Interviewer: The target is the adhesin biosynthesis transcription regulatory protein.

Target sequence: MNYLVQGNESAARLELLLKLTKIESEDIKAALHDHLVRGFKASHAAHINNVQQQNFVRAYKKLNSIAQIVEQIKELDWAHFKKQI

Starting binder: SIFSKEDLKKARKAEKETVKKALKELPKYESPFKKKIVFRQIMQKIIDKYGIPDDLAAELRKFLSRIGFILILQ

Designer: All structures and outcomes here are computed predictions, untested by experiment.

Interviewer: Is the binder candidate p.Ile52Lys better, worse or the same as the start at binding the target?

Designer: Worse, by prediction, so the start remains the running best. The binder's Ile52 sits in a loop and only grazes target Lys41. With lysine there, no reliable binding arrangement emerges. Like charges may repel, but such a faint contact is thin evidence.

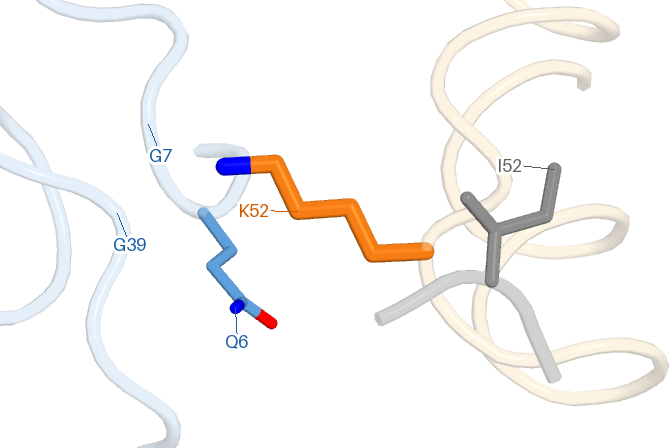
The p.Ile52Lys swap, with the old side chain gray, the new one orange, and target Gln6, Gly7 and Gly39 blue. The close-ups each come from a single predicted structure, whose polar contacts are dashed; the discussion ignores those that don't recur across predictions.

Interviewer: How does p.Gln41Asn affect affinity?

Designer: Predicted affinity rises sharply, and this becomes the running best. In the binder's second helix, either amide hydrogen-bonds to the backbone of target Asn2. The shorter asparagine rests against that residue instead of target Met1, which now meets binder Lys34 and Ile37. Removing one methylene may let the helix settle more snugly against the target's N-terminus.

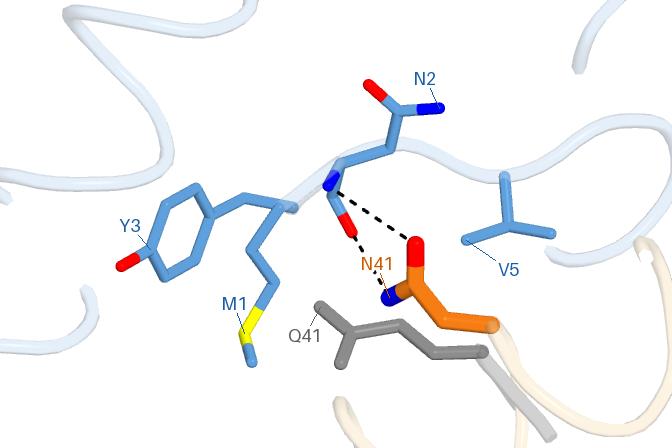
The p.Gln41Asn swap beside target Met1, Asn2, Tyr3 and Val5.

Interviewer: Does p.Phe33Val enhance binding?

Designer: No, it greatly reduces predicted binding. Phe33, early in the binder's second helix, lies against target Lys74, Glu75 and Trp78, whereas the valine candidate cannot be placed with confidence. A broad aromatic ring probably covers this helical surface in a way a small, branched side chain cannot.

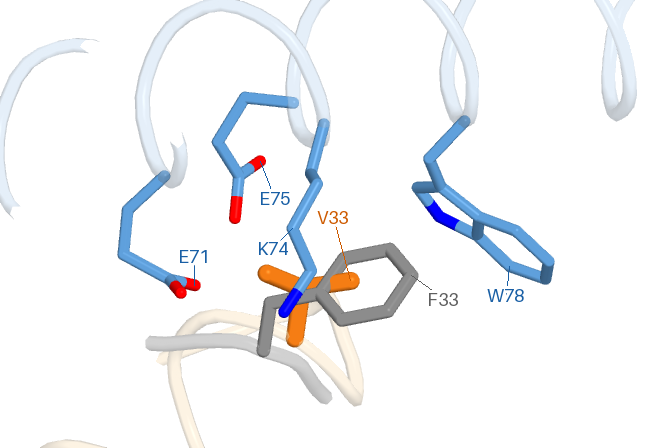
The p.Phe33Val swap with target Glu71, Lys74, Glu75 and Trp78.

Interviewer: Does p.Glu30Asp hold onto the target as well as the running best?

Designer: No, it is predicted to hold on less well. The binder's loop residue Glu30 forms a salt bridge with target Lys82, while the shorter aspartate finds no lasting partner. Binder Pro32 also leaves target Trp78, and binder Arg40 loses its hydrogen bond to the backbone of target Asn8. The cost may therefore come from a wider shift as much as from the bridge.

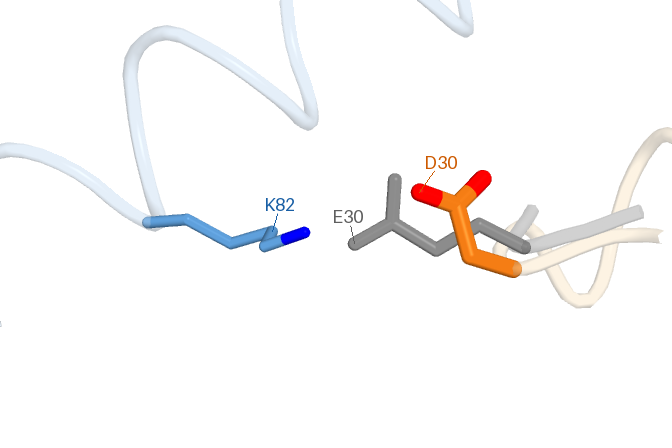
The p.Glu30Asp swap and target Lys82.

Interviewer: Say whether p.Leu23Glu + p.Phe33Val + p.Lys34Ser raises binding.

Designer: It doesn't; modelled binding falls steeply. Position 23, in the binder's first helix, has no stable target contact either way. Binder Val33 still meets target Lys74 and Glu75 but misses Trp78, while Ser34 gives up the lysine's contact with target Met1 and hydrogen-bonds to target Glu75. Binder Arg40 again loses its bond to the target backbone. Valine is a likely contributor, given its effect alone, but the other swaps' shares are unknown.

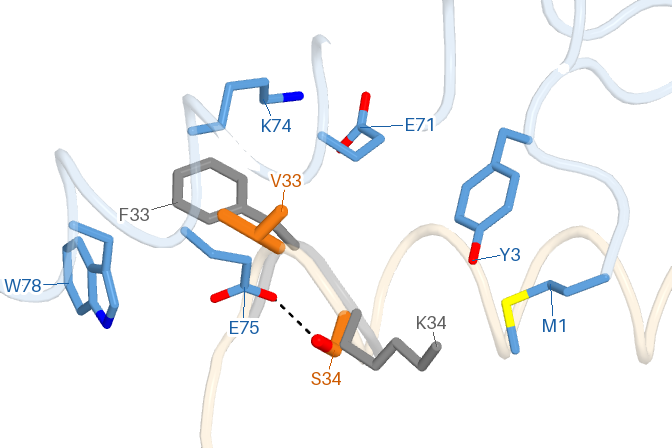
The p.Phe33Val + p.Lys34Ser swaps with target Met1, Lys74, Glu75 and Trp78.

Interviewer: Is p.Asp54Tyr better, worse or the same as the running best?

Designer: Far worse in predicted binding. Asp54, in the binder's third helix, touches target Phe40 and holds target Lys41 through both a salt bridge and a backbone hydrogen bond. Tyrosine lies along target Arg38, Gly39 and Phe40, bonding to the Arg38 backbone, and binder Arg61 stops resting against target Gln6. The ring's added surface apparently cannot replace a compact, charged anchor.

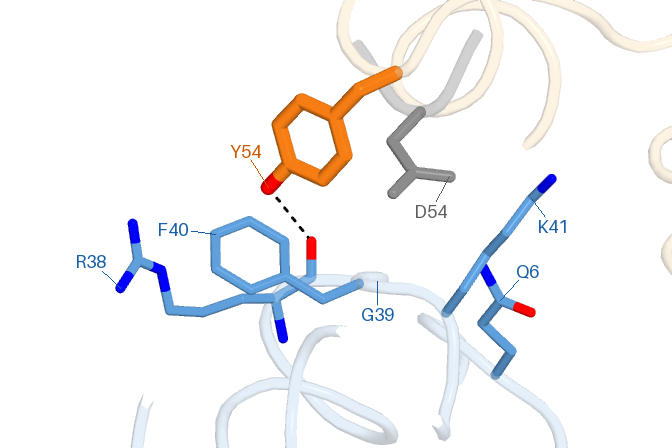
The p.Asp54Tyr swap with target Arg38, Gly39, Phe40 and Lys41.

Interviewer: Evaluate the effect of p.Ser31Thr on affinity.

Designer: Computed affinity decreases greatly. The binder's loop residue Ser31 hydrogen-bonds to target Glu75, and threonine keeps that bond while also pressing against the glutamate. However, binder Pro32 loses target Trp78, and binder Arg40 loses its bond to the backbone of target Asn8. The extra methyl may nudge the loop and the following helix out of position.

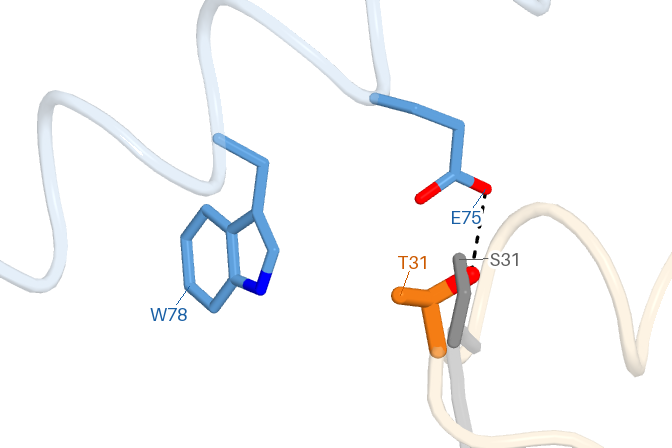
The p.Ser31Thr swap beside target Glu75 and Trp78.

Interviewer: Does p.Ser31Gly enhance binding?

Designer: No, predicted binding is much reduced. Glycine removes the hydroxyl that bonds to target Glu75, and the candidate has no dependable placement. It may also loosen the loop. Together with threonine's result, this suggests the position needs a hydroxyl with very little bulk around it.

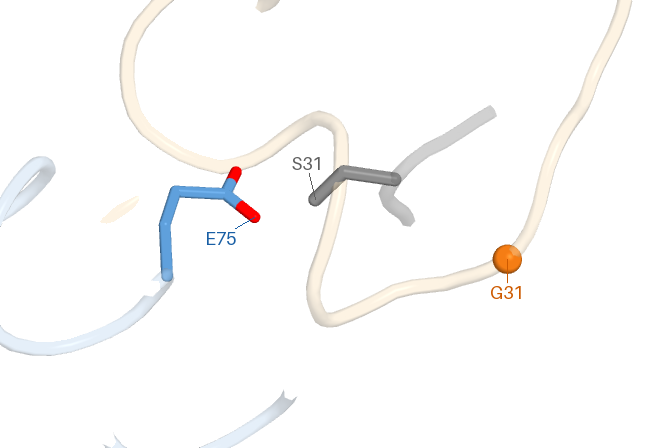
The p.Ser31Gly candidate laid onto the earlier design's pose, with target Glu75.

Interviewer: Does p.Lys34Gln + p.Arg40Leu hold on as well as the running best?

Designer: No, its modelled hold is far weaker. Both swaps lie in the binder's second helix. Gln34 leaves target Met1 and merely brushes target Glu75. Leu40 still lies against target Val5 and Asn8, but cannot make arginine's hydrogen bond or its salt bridge with target Glu9. Binder Pro32 also loses target Trp78, and binder Asp54 and Arg61 lose bonds to the target backbone. Losing arginine's polar tip plausibly matters, though neither swap is isolated.

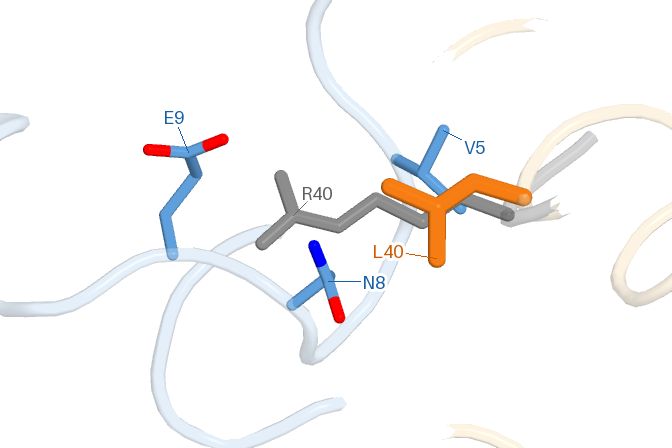
The p.Arg40Leu swap with target Val5, Asn8 and Glu9.

Interviewer: Say whether p.Glu6Lys + p.Ala58Asn raises binding.

Designer: It does in the predictions, and both swaps join the running best. In the binder's third helix, Ala58 has no lasting partner, whereas asparagine's amide hydrogen-bonds to the backbone of target Arg38. Binder position 6, in the first helix, makes no stable contact with either charge. The new bond is an appealing explanation, but the charge reversal could also contribute.

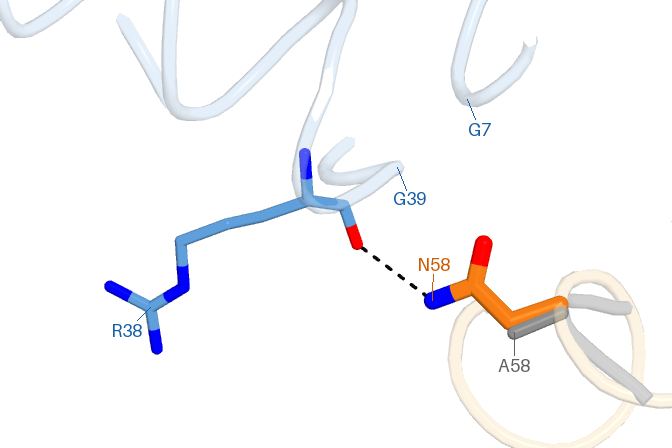
The p.Ala58Asn swap with target Gly7, Arg38 and Gly39.

Interviewer: Is p.Gln44Lys + p.Asp54Gln better, worse or the same for binding?

Designer: It is predicted to be far worse. In the running best, second-helix Gln44 lies against target Val5 and Gln6 and hydrogen-bonds to the latter. Binder Asp54 now also bonds to target Gln6, besides engaging Phe40 and Lys41. The candidate yields no trustworthy complex. Adding a positive charge and removing a negative one may upset this polar network, but the two effects cannot be separated.

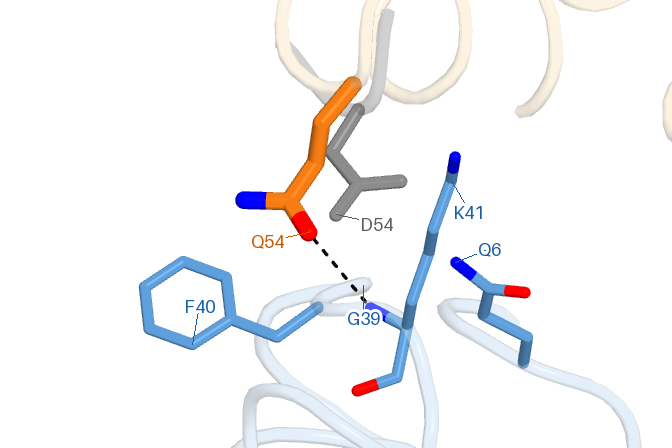
The p.Asp54Gln swap with target Gln6, Gly39, Phe40 and Lys41.

Interviewer: What does p.Ile52Asp do to affinity?

Designer: Expected affinity decreases. Aspartate loses isoleucine's glancing contact with target Lys41, binder Lys34 leaves target Met1, and binder Asp54 loses target Gln6 and Phe40. Since both charges fare worse here, repulsion alone is an inadequate explanation. The hydrophobic isoleucine may instead support the loop leading into the binder's third helix.

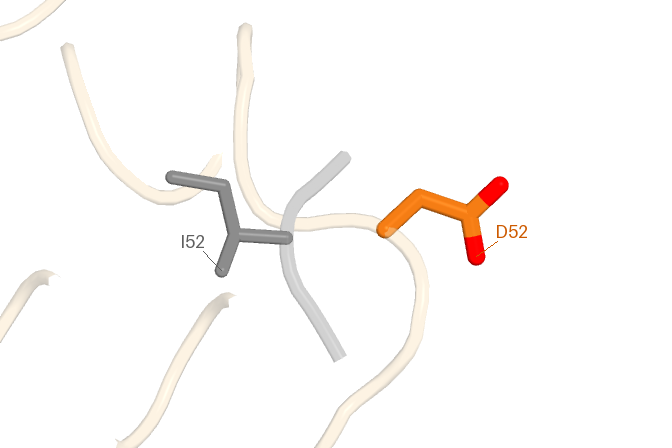
The p.Ile52Asp swap, with no target residue near enough to draw.

Interviewer: Does p.Asn41Gln + p.Met43Ala + p.Asp54Glu enhance binding?

Designer: No, it cuts predicted binding substantially. Binder Gln41 keeps the bond to the backbone of target Asn2 but no longer nestles against that residue. Nearby, binder Ala43 loses methionine's light touch on target Asn8. Binder Glu54 retains target Phe40 and the Lys41 backbone and gains a hydrogen bond to target His44, but loses the salt bridge and the bond to target Gln6. Length seems to matter even when chemistry is conserved, although only position 41 has a matching single-swap comparison.

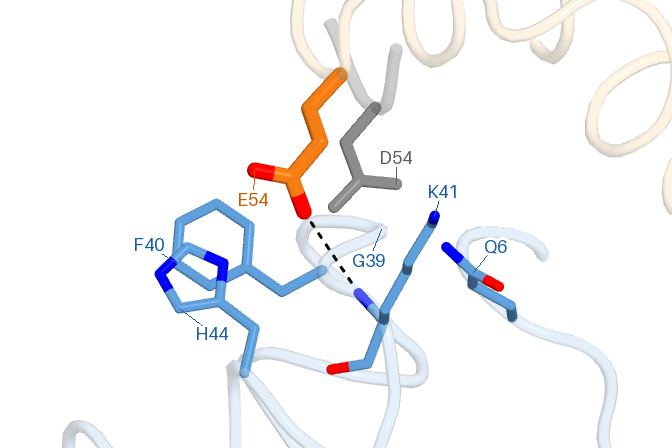
The p.Asp54Glu swap with target Gln6, Phe40, Lys41 and His44.

Interviewer: With p.Arg12Val, does the binder hold on as well as before?

Designer: No, its computed hold is much weaker. Neither residue at this first-helix position steadily touches the target, yet binder Phe33 loses target Glu75 and binder Gln44 no longer rests against target Gln6. The effect looks indirect, and the contacts don't explain its size.

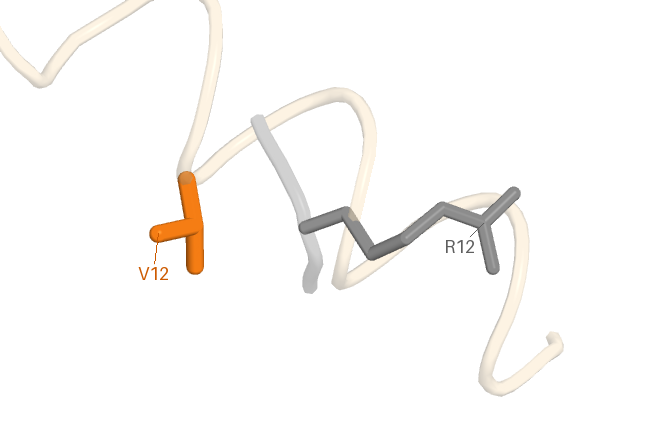
The p.Arg12Val swap, with no target residue within drawing range.

Interviewer: Say whether p.Lys34Thr + p.Arg61His raises binding.

Designer: It doesn't; it lowers predicted binding severely. Binder Lys34 normally leans on target Met1, while Arg61, in the binder's third helix, lies along target Gln6 and Gly7 and bonds to the Gln6 backbone. The candidate's placement is too uncertain to describe. Both replacements are shorter and may fail to reach those partners, but either could be responsible.

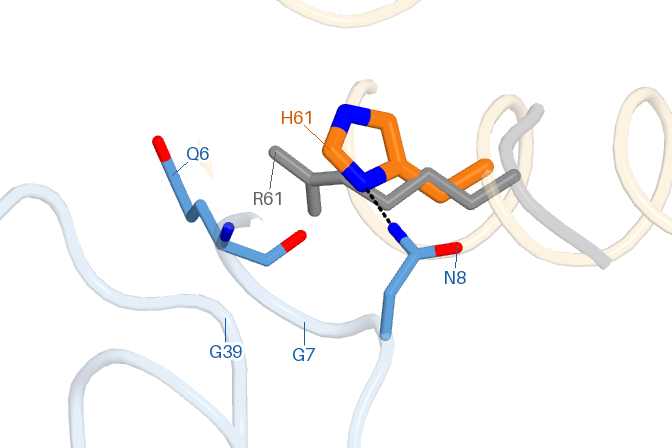
The p.Arg61His swap with target Gln6, Gly7, Asn8 and Gly39.

Interviewer: Is p.Arg12Val + p.Leu23Lys + p.Glu30Lys better, worse or the same as the running best?

Designer: Better in predicted binding, so all three swaps are kept. Binder positions 12 and 23, in the first helix, have no lasting target contact before or after. In the loop, binder Lys30 gives up the salt bridge to target Lys82 without replacing it. The contacts don't explain the gain. Since p.Arg12Val alone fares far worse, the lysine swaps seem to offset or alter its effect, though neither can be credited individually.

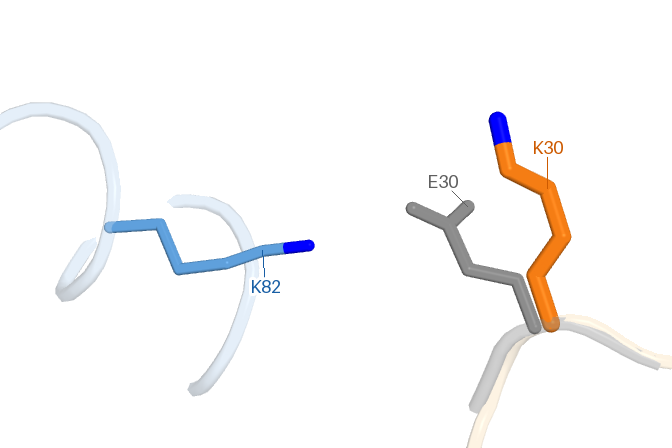
The p.Glu30Lys swap and target Lys82.

Interviewer: Which design is best overall?

Designer: That candidate, which is predicted to bind far better than the start and has a confidently modelled interface. It carries p.Glu6Lys + p.Arg12Val + p.Leu23Lys + p.Glu30Lys + p.Gln41Asn + p.Ala58Asn.

Final binder: SIFSKKDLKKAVKAEKETVKKAKKELPKYKSPFKKKIVFRNIMQKIIDKYGIPDDLANELRKFLSRIGFILILQ

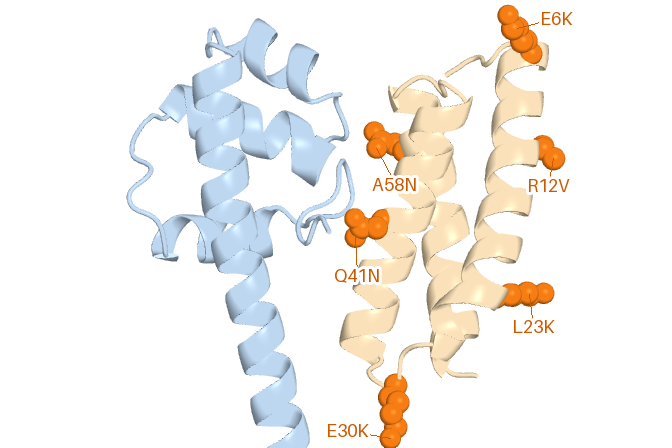
The whole final complex, with the target pale blue, the binder pale orange and side chains that differ from the start as orange spheres.

Interviewer: What does this target want from a binder?

Designer: Against the target helix bearing Glu75 and Trp78, the predictions favor a small hydroxyl at binder Ser31 and an aromatic ring at Phe33. Along the target's N-terminal stretch, they favor the short amide of binder Asn41, the clearest individual gain. Around it, binder Lys34 and Ile37 cover target Met1, binder Arg40 pairs its charge with target Glu9, and binder Gln44 and Arg61 hydrogen-bond to target Gln6, though these roles rest on contacts or combined swaps. Near target Arg38 to Lys41, the predictions favor the short acid of binder Asp54, a hydrophobic Ile52 and possibly the amide of Asn58.

On the binder, they disfavor threonine or glycine at 31, valine at 33, a longer amide at 41, either charge at 52 and larger residues at 54. The salt bridge to target Lys82 appears dispensable in at least one combination, and positions away from the interface can still change the outcome, so each swap needs judging alongside those that accompany it.